The surface we are concerned with lies on an ArsR family transcriptional regulator from Halobacteria. Our binder, an antibody Fv, covered a patch of strands, the loops around them and parts of the neighbouring helices, where acidic and basic side chains mingled with a few nonpolar ones.

Here is the target: MSEEVAATSFEACLEALGHVERRRLLLSLLNGTSDEDRAVTLDQLDSDAEDETLKLSMHHVHLPKLEESGFIDANRQEHFVTRGPRFNEIQPLLELLDNNRGQLPDGWV

And here is the starting design: VH: QITLKESGPTLVKPTQTLTLTCTVSGFSLTHYRVHWIRQPPGKALEWLGVITPKGMTGYNAAFMSRLTITKDNSKNQVVLTMNNMDPVDTATYYCARDGNVPYSFDYWGQGTLVTVSS VL: DIQMTQSPSSLSASVGDRVTITCKASQDVRNEVAWYQQKPGKAPKLLIYDASNRHTGVPDRFSGSGYGTDFTFTISSLQPEDIATYFCQQNRYEPWTFGQGTKLEIK

Backbone model:
Amino acid sequence: MSEEVAATSFEACLEALGHVERRRLLLSLLNGTSDEDRAVTLDQLDSDAEDETLKLSMHHVHLPKLEESGFIDANRQEHFVTRGPRFNEIQPLLELLDNNRGQLPDGWV
Amino acid sequence: QITLKESGPTLVKPTQTLTLTCTVSGFSLTHYRVHWIRQPPGKALEWLGVITPKGMTGYNAAFMSRLTITKDNSKNQVVLTMNNMDPVDTATYYCARDGNVPYSFDYWGQGTLVTVSS
Amino acid sequence: DIQMTQSPSSLSASVGDRVTITCKASQDVRNEVAWYQQKPGKAPKLLIYDASNRHTGVPDRFSGSGYGTDFTFTISSLQPEDIATYFCQQNRYEPWTFGQGTKLEIK
């Protein structure tokens, strides 16, 4: 049997938002990145990466961190990332940030 | 070819626990989410919950206190357990998956009718 | 929870007719609406996703449109095999919620 799933804490949401690349990915999942899909492809993540260090950190640090919190699901067989089962718990914070872009510092995404 | 199939009891008495098994084929539970969705007779479908490739679960708050979803990746099985059944829980129970279009359910099982009565 | 309200609840049309079904969401769901066909005794079948995109293998007589709260599903030329119940579903806000359906009959 699976263990009981712990509720997402506000601290977990803030940790998820604590890096620009995690904010960019979560906003892409909130708003959509392509004209017709709400999934983000792994190829798109790789092509958006500015250098190999970012590409490696995306795959080995950022994706796993967001998966562990349940905010995303990565399908490595079909090469896409989608909203996870706990995305609804971080979604209000994402919407708050997205709706108030003018009050945020440059480079927040 | 992708299939899902629900199995389990078709008659349950009030207060008993329902256990349904979804057996999947043509895709891996390590790569795809599986959902449980039910349809009371003559009424709209109701989403119950999901289990992810990594075994994390999400539940509709209306059922959360009574509902457990587990899986066994090696057996290609996803199991729904729903406690304290009531006649209003009479419904056809489906398992379904979504794919690259999240939470649009592209493959469904045939469904199994579960009747809850004395 | 977001309520999805369909109209009409039932409808009767002739082969070759254009059929239109509407769905209204109780709050803004952007384009995050799917449409399903359910034949009697069968599981639902996905036809349209993200309001307007046909799922693989779906005939082009089926189409959808809408954004925000108001959504439309259209069968451009009704065929005999299209007898079914059709329903919408939003997938922007958990829990994912479904319309009550529109029963479509021929004649």
């Amino acid at each position: 049997m699976s263990e009981e799933v712990a509720a997402t804490s506000f601290e977990a949401c803030l940790e998820a938002l604590g890096h620009v690349e995690r904010r960019r990915l979560l906003l892409s999942l909130l708003n959509g990145t392509s004209d017709e899909d709400r999934a983000v492809t792994l190829d798109q993540l790789d092509s958006d990466a500015e250098d190999e260090t970012l590409k490696l950190s995306m795959h080995h640090v950022h994706l796993p961190k967001l998966e562990e919190s349940g905010f995303i699901d990565a399908n490595r067989q079909e090469h896409f990332v989608t909203r996870g089962p706990r995305f609804n718990e971080i979604q209000p914070l994402l919407e708050l940030l997205d709706n108030n872009r003018g009050q945020l510092p440059d480079g927040w995404v | 070819q992708i299939t899902l199939k629900e199995s389990g009891p078709t008659l349950v008495k009030p207060t008993q626990t329902l256990t349904l098994t979804c057996t999947v084929s043509g895709f891996s539970l390590t790569h795809y989410r599986v959902h449980w969705i039910r349809q009371p007779p003559g009424k709209a479908l109701e989403w119950l919950g999901v289990i992810t490739p990594k075994g994390m679960t999400g539940y509709n708050a209306a059922f959360m206190s009574r509902l457990t979803i587990t899986k066994d990746n090696s057996k290609n099985q996803v199991v729904l357990t729903m406690n304290n059944m009531d006649p209003v829980d009479t419904a056809t129970y489906y398992c379904a998956r979504d794919g690259n279009v999240p939470y649009s359910f592209d493959y469904w099982g045939q469904g199994t009718l579960v009747t809850v009565s004395s | 929870d977001i309520q999805m309200t369909q109209s009409p609840s039932s409808l009767s049309a002739s082969v070759g007719d254009r059929v239109t079904i509407t769905c209204k969401a109780s709050q803004d769901v952007r384009n995050e609406v799917a449409w399903y066909q359910q034949k009697p005794g069968k599981a639902p079948k996905l036809l349209i996703y993200d309001a307007s995109n046909r799922h693989t293998g779906v005939p082009d007589r089926f189409s959808g449109s809408g954004y925000g709260t108001d959504f439309t599903f259209t069968i451009s030329s009704l065929q005999p095999e299209d007898i079914a119940t059709y329903f919408c579903q939003q997938n922007r806000y958990e829990p994912w919620t479904f319309g009550q359906g529109t029963k479509l009959e021929i004649k």

All the structures and outcomes I will describe were computed from predicted interfaces, not measured. Numbering runs sequentially along each chain rather than by an antibody scheme. Binder residues carry VH or VL, and all others belong to the target. Each round was compared with the best design up to that point, the parent sequence.

## Round 1: VH G55H and M56I

We begin in CDR-H2, where VH G55H and M56I together improved predicted binding. VH Gly55 had only grazed Ser2, and the histidine found no lasting partner. VH Met56 had rested against Ser69, Gly70 and Pro85, and isoleucine kept the last two. A branched, less flexible side chain may have suited those loops, but the contacts did not explain the gain, and neither mutation was tested alone. Both were carried forward.

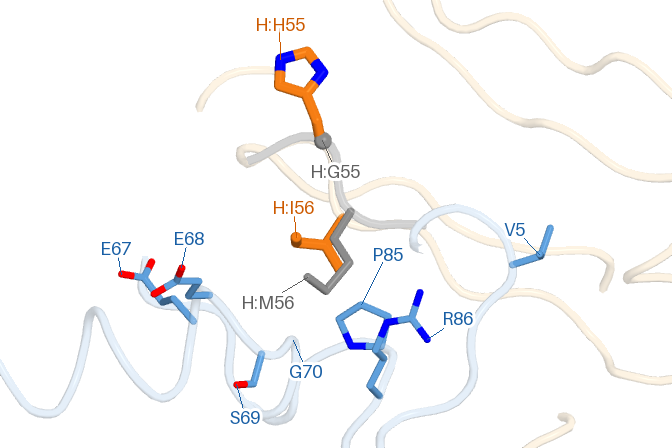
VH M56I and G55H are shown with target residues including Ser69, Gly70 and Pro85, with old side chains gray, new ones orange and the target's residues blue. The close-ups each come from a single predicted structure, whose polar contacts are dashed; only those that persist from model to model count as bonds in the text.

## Round 2: VH Y103L and VL R92H

With VH Y103L and VL R92H, one in each CDR3, predicted affinity fell sharply. In the parent sequence, VL Arg92 had formed a salt bridge with Glu95 and hydrogen bonds to Leu30 and Arg83, while VH Tyr103 lightly touched Arg83 through Pro85. The variant could not be placed reliably, so its contacts were unknown. Histidine, shorter and mostly neutral, would plausibly struggle to replace that salt bridge, though the leucine may also have contributed.

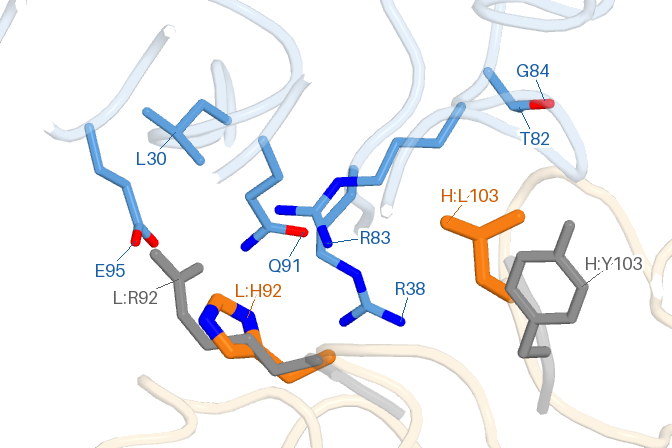
VL R92H and VH Y103L are laid onto the parent's pose, with target Leu30, Arg83, Gly84 and Glu95.

## Round 3: VH H31I and V101I

Two isoleucines, from VH H31I and V101I, were expected to hurt. In CDR-H1, VH His31 had hydrogen-bonded to Gln77 and, through its backbone, to Asn75. Isoleucine still leaned on Gln77 but made neither bond. In CDR-H3, VH position 101 remained at the margin, near Arg38. The lost polar contacts were the likelier cause, and a salt bridge and hydrogen bond gained in CDR-H2 did not compensate.

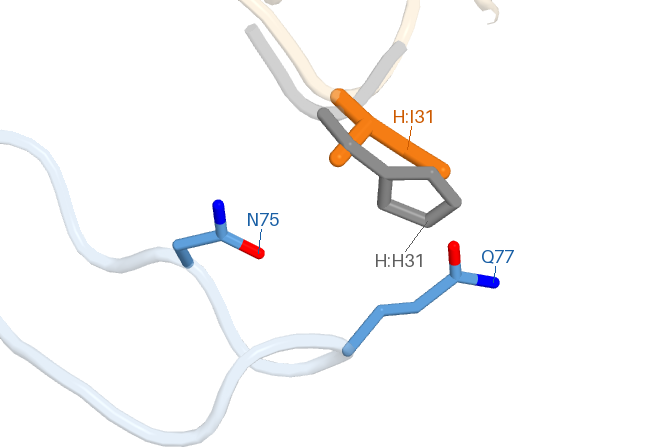
VH H31I is shown with target Asn75 and Gln77.

## Round 4: VL E32W and E94Q

The variant carrying VL E32W and E94Q was predicted to bind more tightly. Notice what it gave up: VL Glu32, in CDR-L1, had made salt bridges with both Arg38 and Arg83. Tryptophan lay against those same arginines instead. In CDR-L3, VL Gln94 stayed against Asn88 without the former hydrogen bond.

Elsewhere, backbone hydrogen bonds appeared from VH Thr57 to Arg86 and from VL Asn91 to Arg38, and a close approach of like charges between VL Arg92 and Arg83 disappeared. Aromatic rings pair well with arginine's flat charged group, which may have helped, although the credit could not be divided. Both mutations joined the parent sequence.

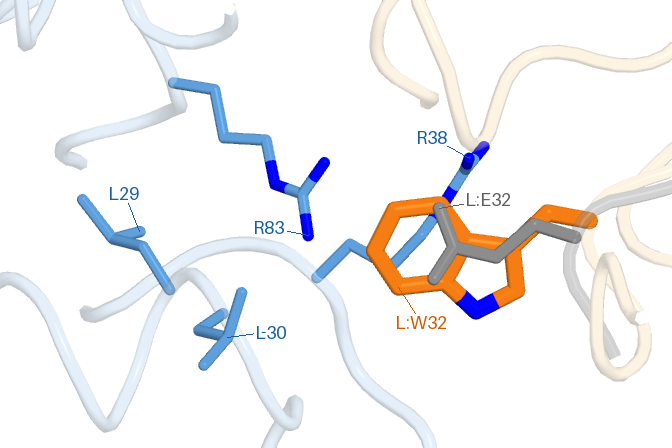
VL E32W is shown with target Leu29, Leu30, Arg38 and Arg83.

## Round 5: VH T52G

A single mutation in CDR-H2, VH T52G, made predicted affinity rise greatly. Threonine had sat against Asp73 and Pro85, and glycine hardly reached either. But consider its neighbours: VH Val50 now met Pro85, VH Pro53 met Asp73, and VH Ile56 reached Glu68. My reading is that removing the side chain, or freeing the backbone, let the loop settle more closely on the target. The glycine was kept.

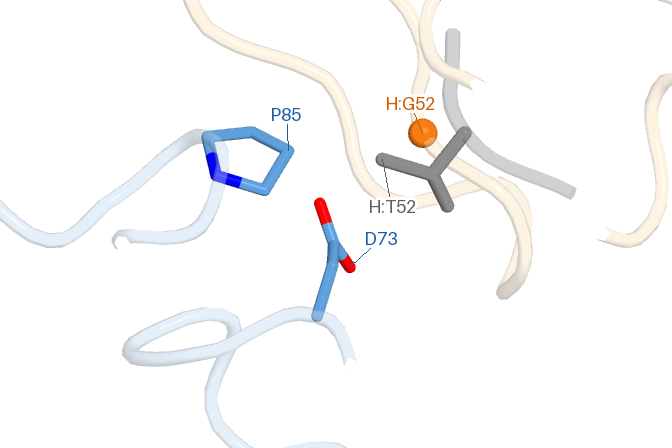
VH T52G is shown with target Asp73 and Pro85.

## Round 6: VH H31R and VL Y93W

Pairing VH H31R with VL Y93W was predicted to be damaging. The arginine preserved the backbone bond to Asn75, but lost histidine's packing there and its hydrogen bond to Gln77. In CDR-L3, tryptophan covered Gln91 and Glu95 as tyrosine had, but without the hydrogen bond to Glu95. Each larger side chain thus gave up a polar contact, and either loss could have mattered.

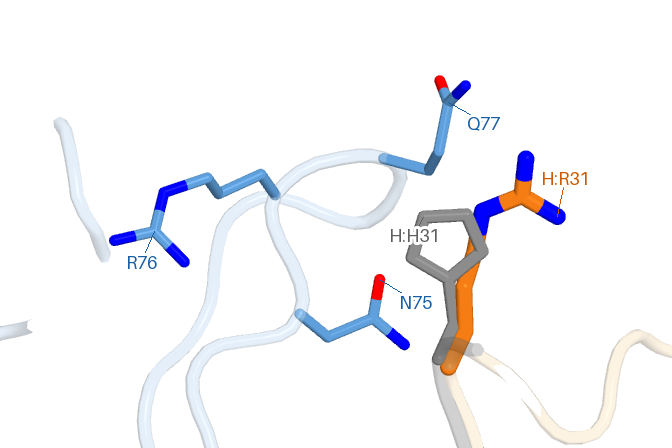
VH H31R is shown with target Asn75, Arg76 and Gln77.

## Round 7: VH Y32E and VL D50T

After VH Y32E and VL D50T, predicted binding was greatly reduced. VH Tyr32 had been peripheral, and glutamate actually added a hydrogen bond to Asn75. In CDR-L2, however, VL Asp50 had balanced the charge of Arg38. Threonine lost that salt bridge and touched Asp35, whose backbone also gained a bond from VL Asn53. Meanwhile VL Arg30 lost its bond to Asn31, and VL Asn91 its backbone bond to Arg38. That pattern suggested a loosened VL grip, without clearing the glutamate of blame.

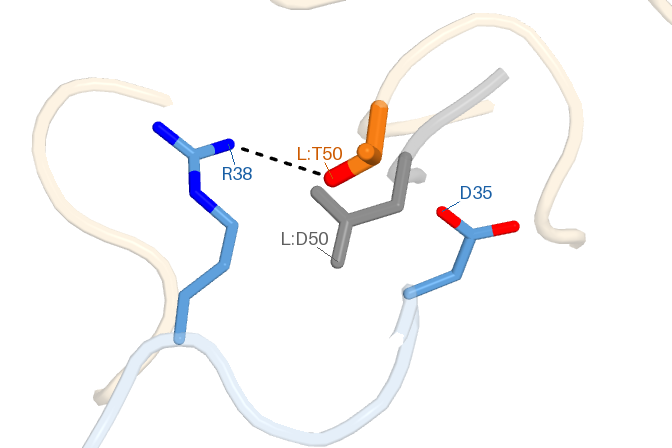
VL D50T is shown with target Asp35 and Arg38.

## Round 8: VH I56S and N100D

VH I56S with N100D gave a design predicted to bind more weakly. VH Ile56 had spanned Glu68, Gly70, Pro85 and Arg86, whereas the small serine reached only Pro85. In CDR-H3, VH Asn100 had rested on Phe80, and aspartate held no stable contact. Lost packing probably explained the result, since serine offers little surface and a carboxylate is a poor partner for an aromatic face.

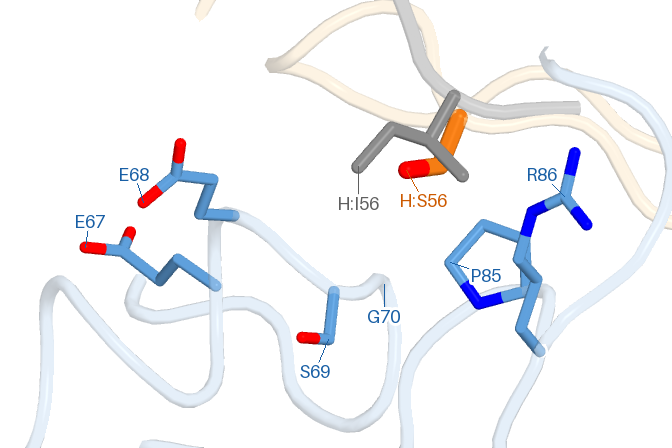
VH I56S is shown with target residues including Glu68, Gly70, Pro85 and Arg86.

## Round 9: VH V101H

VH V101H left predicted binding essentially unchanged. Valine had only brushed Arg38, and histidine made no persistent contact, so there was apparently little to lose. New contacts from VH Tyr103 to Arg83 and from VL Arg30 to Asn31 brought no clear benefit, and the parent sequence stayed.

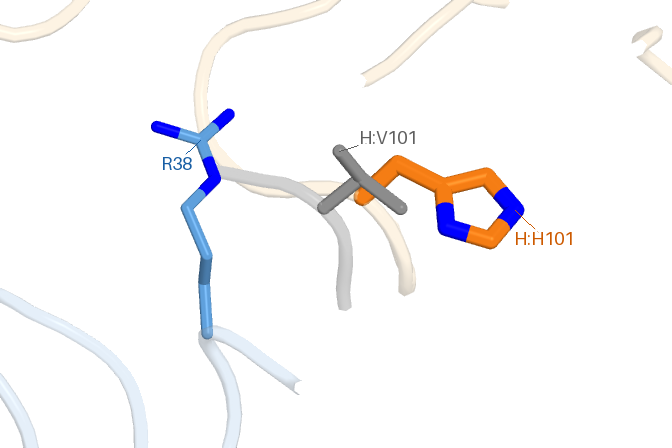
VH V101H is shown with target Arg38.

## Round 10: VH T57Y and Y103W

Together, VH T57Y and Y103W were expected to hurt badly. VH position 57 kept its backbone hydrogen bond to Arg86. VH Tyr103, though, had been hydrogen-bonding to the backbone of Arg83 and Gly84, and tryptophan merely lay against Gly84. A bulkier ring with no hydroxyl probably fitted that site poorly, although a cost from the new tyrosine could not be excluded.

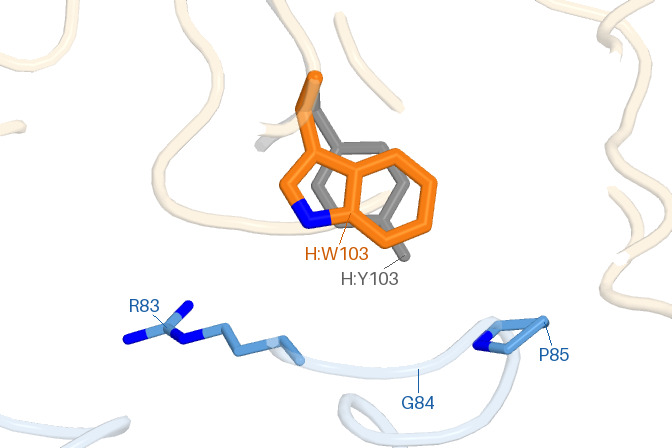
VH Y103W is shown with target Arg83, Gly84 and Pro85.

## Round 11: VH G58Y and VL R92S

Predicted affinity for the next variant depended on two mutations, VH G58Y and VL R92S, and it fell steeply. The tyrosine added packing on Pro85 and Arg86, plus a hydrogen bond to Arg86. Serine, however, gave up VL Arg92's salt bridge with Glu95 and its backbone bonds to Arg83 and Gln91. CDR-L2 gained contacts, but VH Val50 left Pro85, and VL Arg30 and VL Asn91 each lost a hydrogen bond. As in round 2, removing the arginine was a likely cause, though bulk at VH position 58 may also have disturbed the fit.

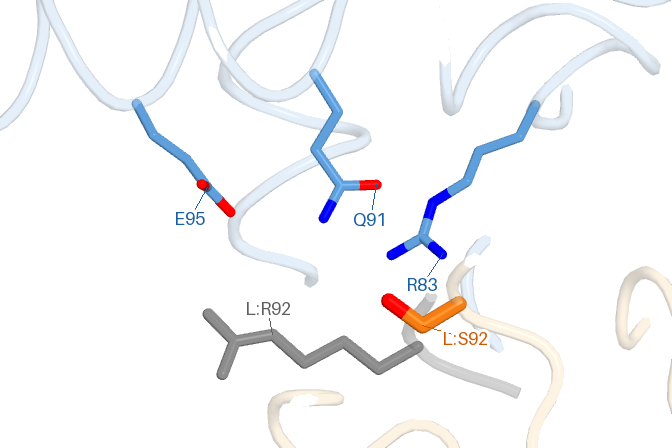
VL R92S is shown with target Arg83, Gln91 and Glu95.

## Round 12: VH T57V and G58L

The adjacent mutations VH T57V and G58L were predicted to be severely damaging. VH Thr57 had bonded to Arg86 through its backbone, and VH Gly58 had just reached Pro85. No trustworthy arrangement of the new complex emerged, so contacts could not explain the result. One possibility was that CDR-H2 needed glycine's small size or flexibility at VH position 58.

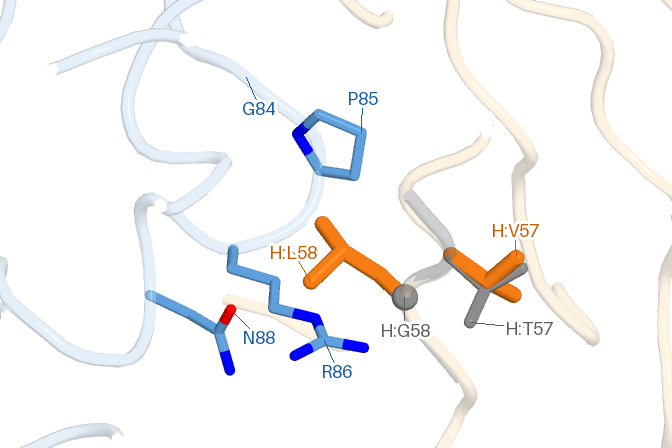
VH G58L and T57V are laid onto the parent's pose, with target Gly84, Pro85, Arg86 and Asn88.

## Round 13: VH T57I and N100I

VH T57I and N100I were predicted to be tolerated, with no real gain, and were not kept. The backbone bond to Arg86 survived, and VH Ile100 held on to Phe80 while adding Ala39. This helps us read rounds 10 and 12: since VH position 57 accepted isoleucine here, the partner mutations there became the stronger suspects.

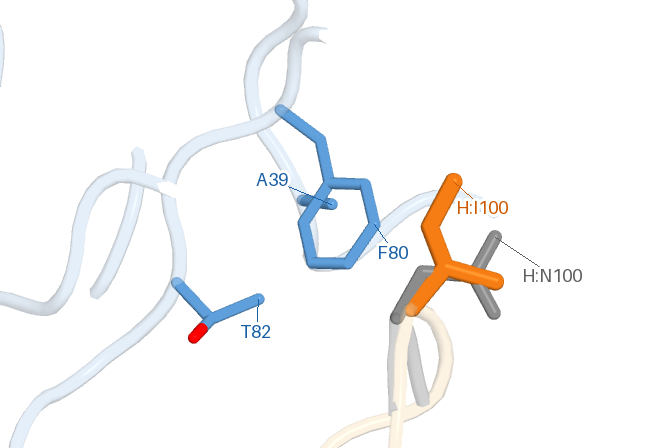
VH N100I is shown with target Ala39, Phe80 and Thr82.

## Round 14: VH R33K and VL D50N

With VH R33K and VL D50N, the design was predicted to bind far more weakly. VH Arg33, in CDR-H1, had combined a salt bridge to Asp73 with hydrogen bonds to Thr82 and the Arg83 backbone, while VL Asp50 had paired with Arg38. The variant's placement was uncertain, leaving only chemical inference. Lysine keeps the charge but lacks arginine's fan of hydrogen-bond donors, and asparagine keeps aspartate's shape but lacks its charge.

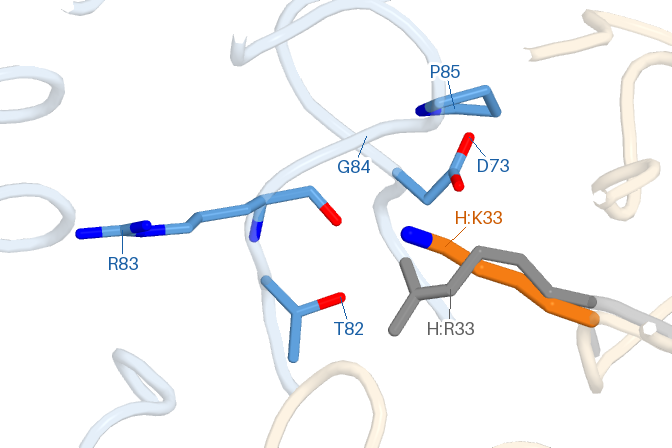
VH R33K is laid onto the parent's pose, with target residues including Asp73, Thr82 and Arg83.

## Round 15: VH V101T

VH V101T was expected neither to help nor to hurt. Threonine, like the similarly shaped valine, only skimmed Arg38, and added packing between VH Tyr103 and Arg83 made no evident difference. This position again seemed peripheral, and the valine stayed.

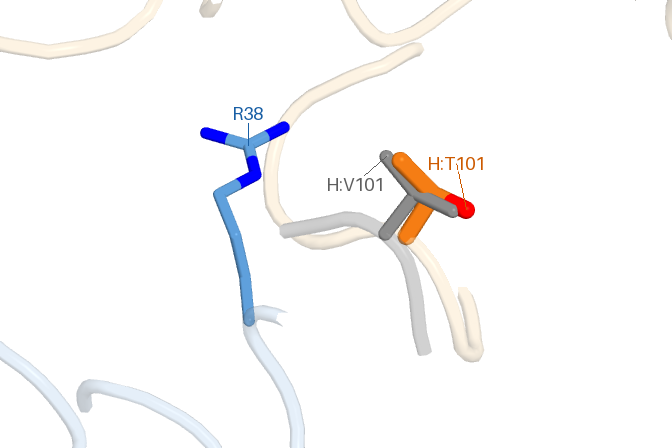
VH V101T is shown with target Arg38.

## What the target asked of a binder

The best design came from round 5. It carried VH T52G, G55H and M56I with VL E32W and E94Q, and was predicted to bind far more tightly than the start.

Here is its sequence: VH: QITLKESGPTLVKPTQTLTLTCTVSGFSLTHYRVHWIRQPPGKALEWLGVIGPKHITGYNAAFMSRLTITKDNSKNQVVLTMNNMDPVDTATYYCARDGNVPYSFDYWGQGTLVTVSS VL: DIQMTQSPSSLSASVGDRVTITCKASQDVRNWVAWYQQKPGKAPKLLIYDASNRHTGVPDRFSGSGYGTDFTFTISSLQPEDIATYFCQQNRYQPWTFGQGTKLEIK

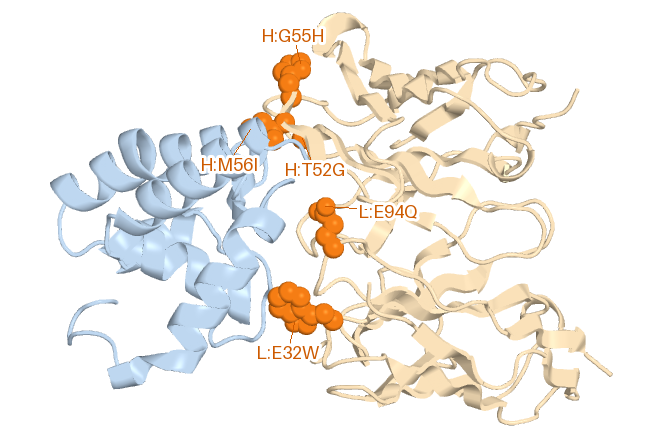
The whole final complex is shown with the target pale blue, the binder pale orange and side chains that differ from the start as orange spheres.

So what should you take away? Near Asp73 and Pro85, the predictions favored a close-fitting CDR-H2, with glycine at VH 52, the only gain traced to a single mutation. Paired mutations also pointed to a hydrophobic side chain at VH 56 and glycine at VH 58. Around Arg38 and Arg83, the preferred combination was an aromatic ring at VL 32 and a negative charge at VL 50.

The predictions also favored keeping the polar anchors, though each was changed only alongside another position: VH Arg33 for Asp73, VH His31 for Asn75 and Gln77, VH Tyr103 for the backbone of Arg83 and Gly84, and VL Arg92 and VL Tyr93 for Glu95. There was more latitude at VH 101, and apparently at VH 57 and for uncharged residues against Phe80 at VH 100.

On this computed evidence, avoid bulk at VH 52 and 58, avoid neutralizing VL 50 or 92, and be wary of giving up the anchors' hydrogen bonds, even for a side chain that looks similar.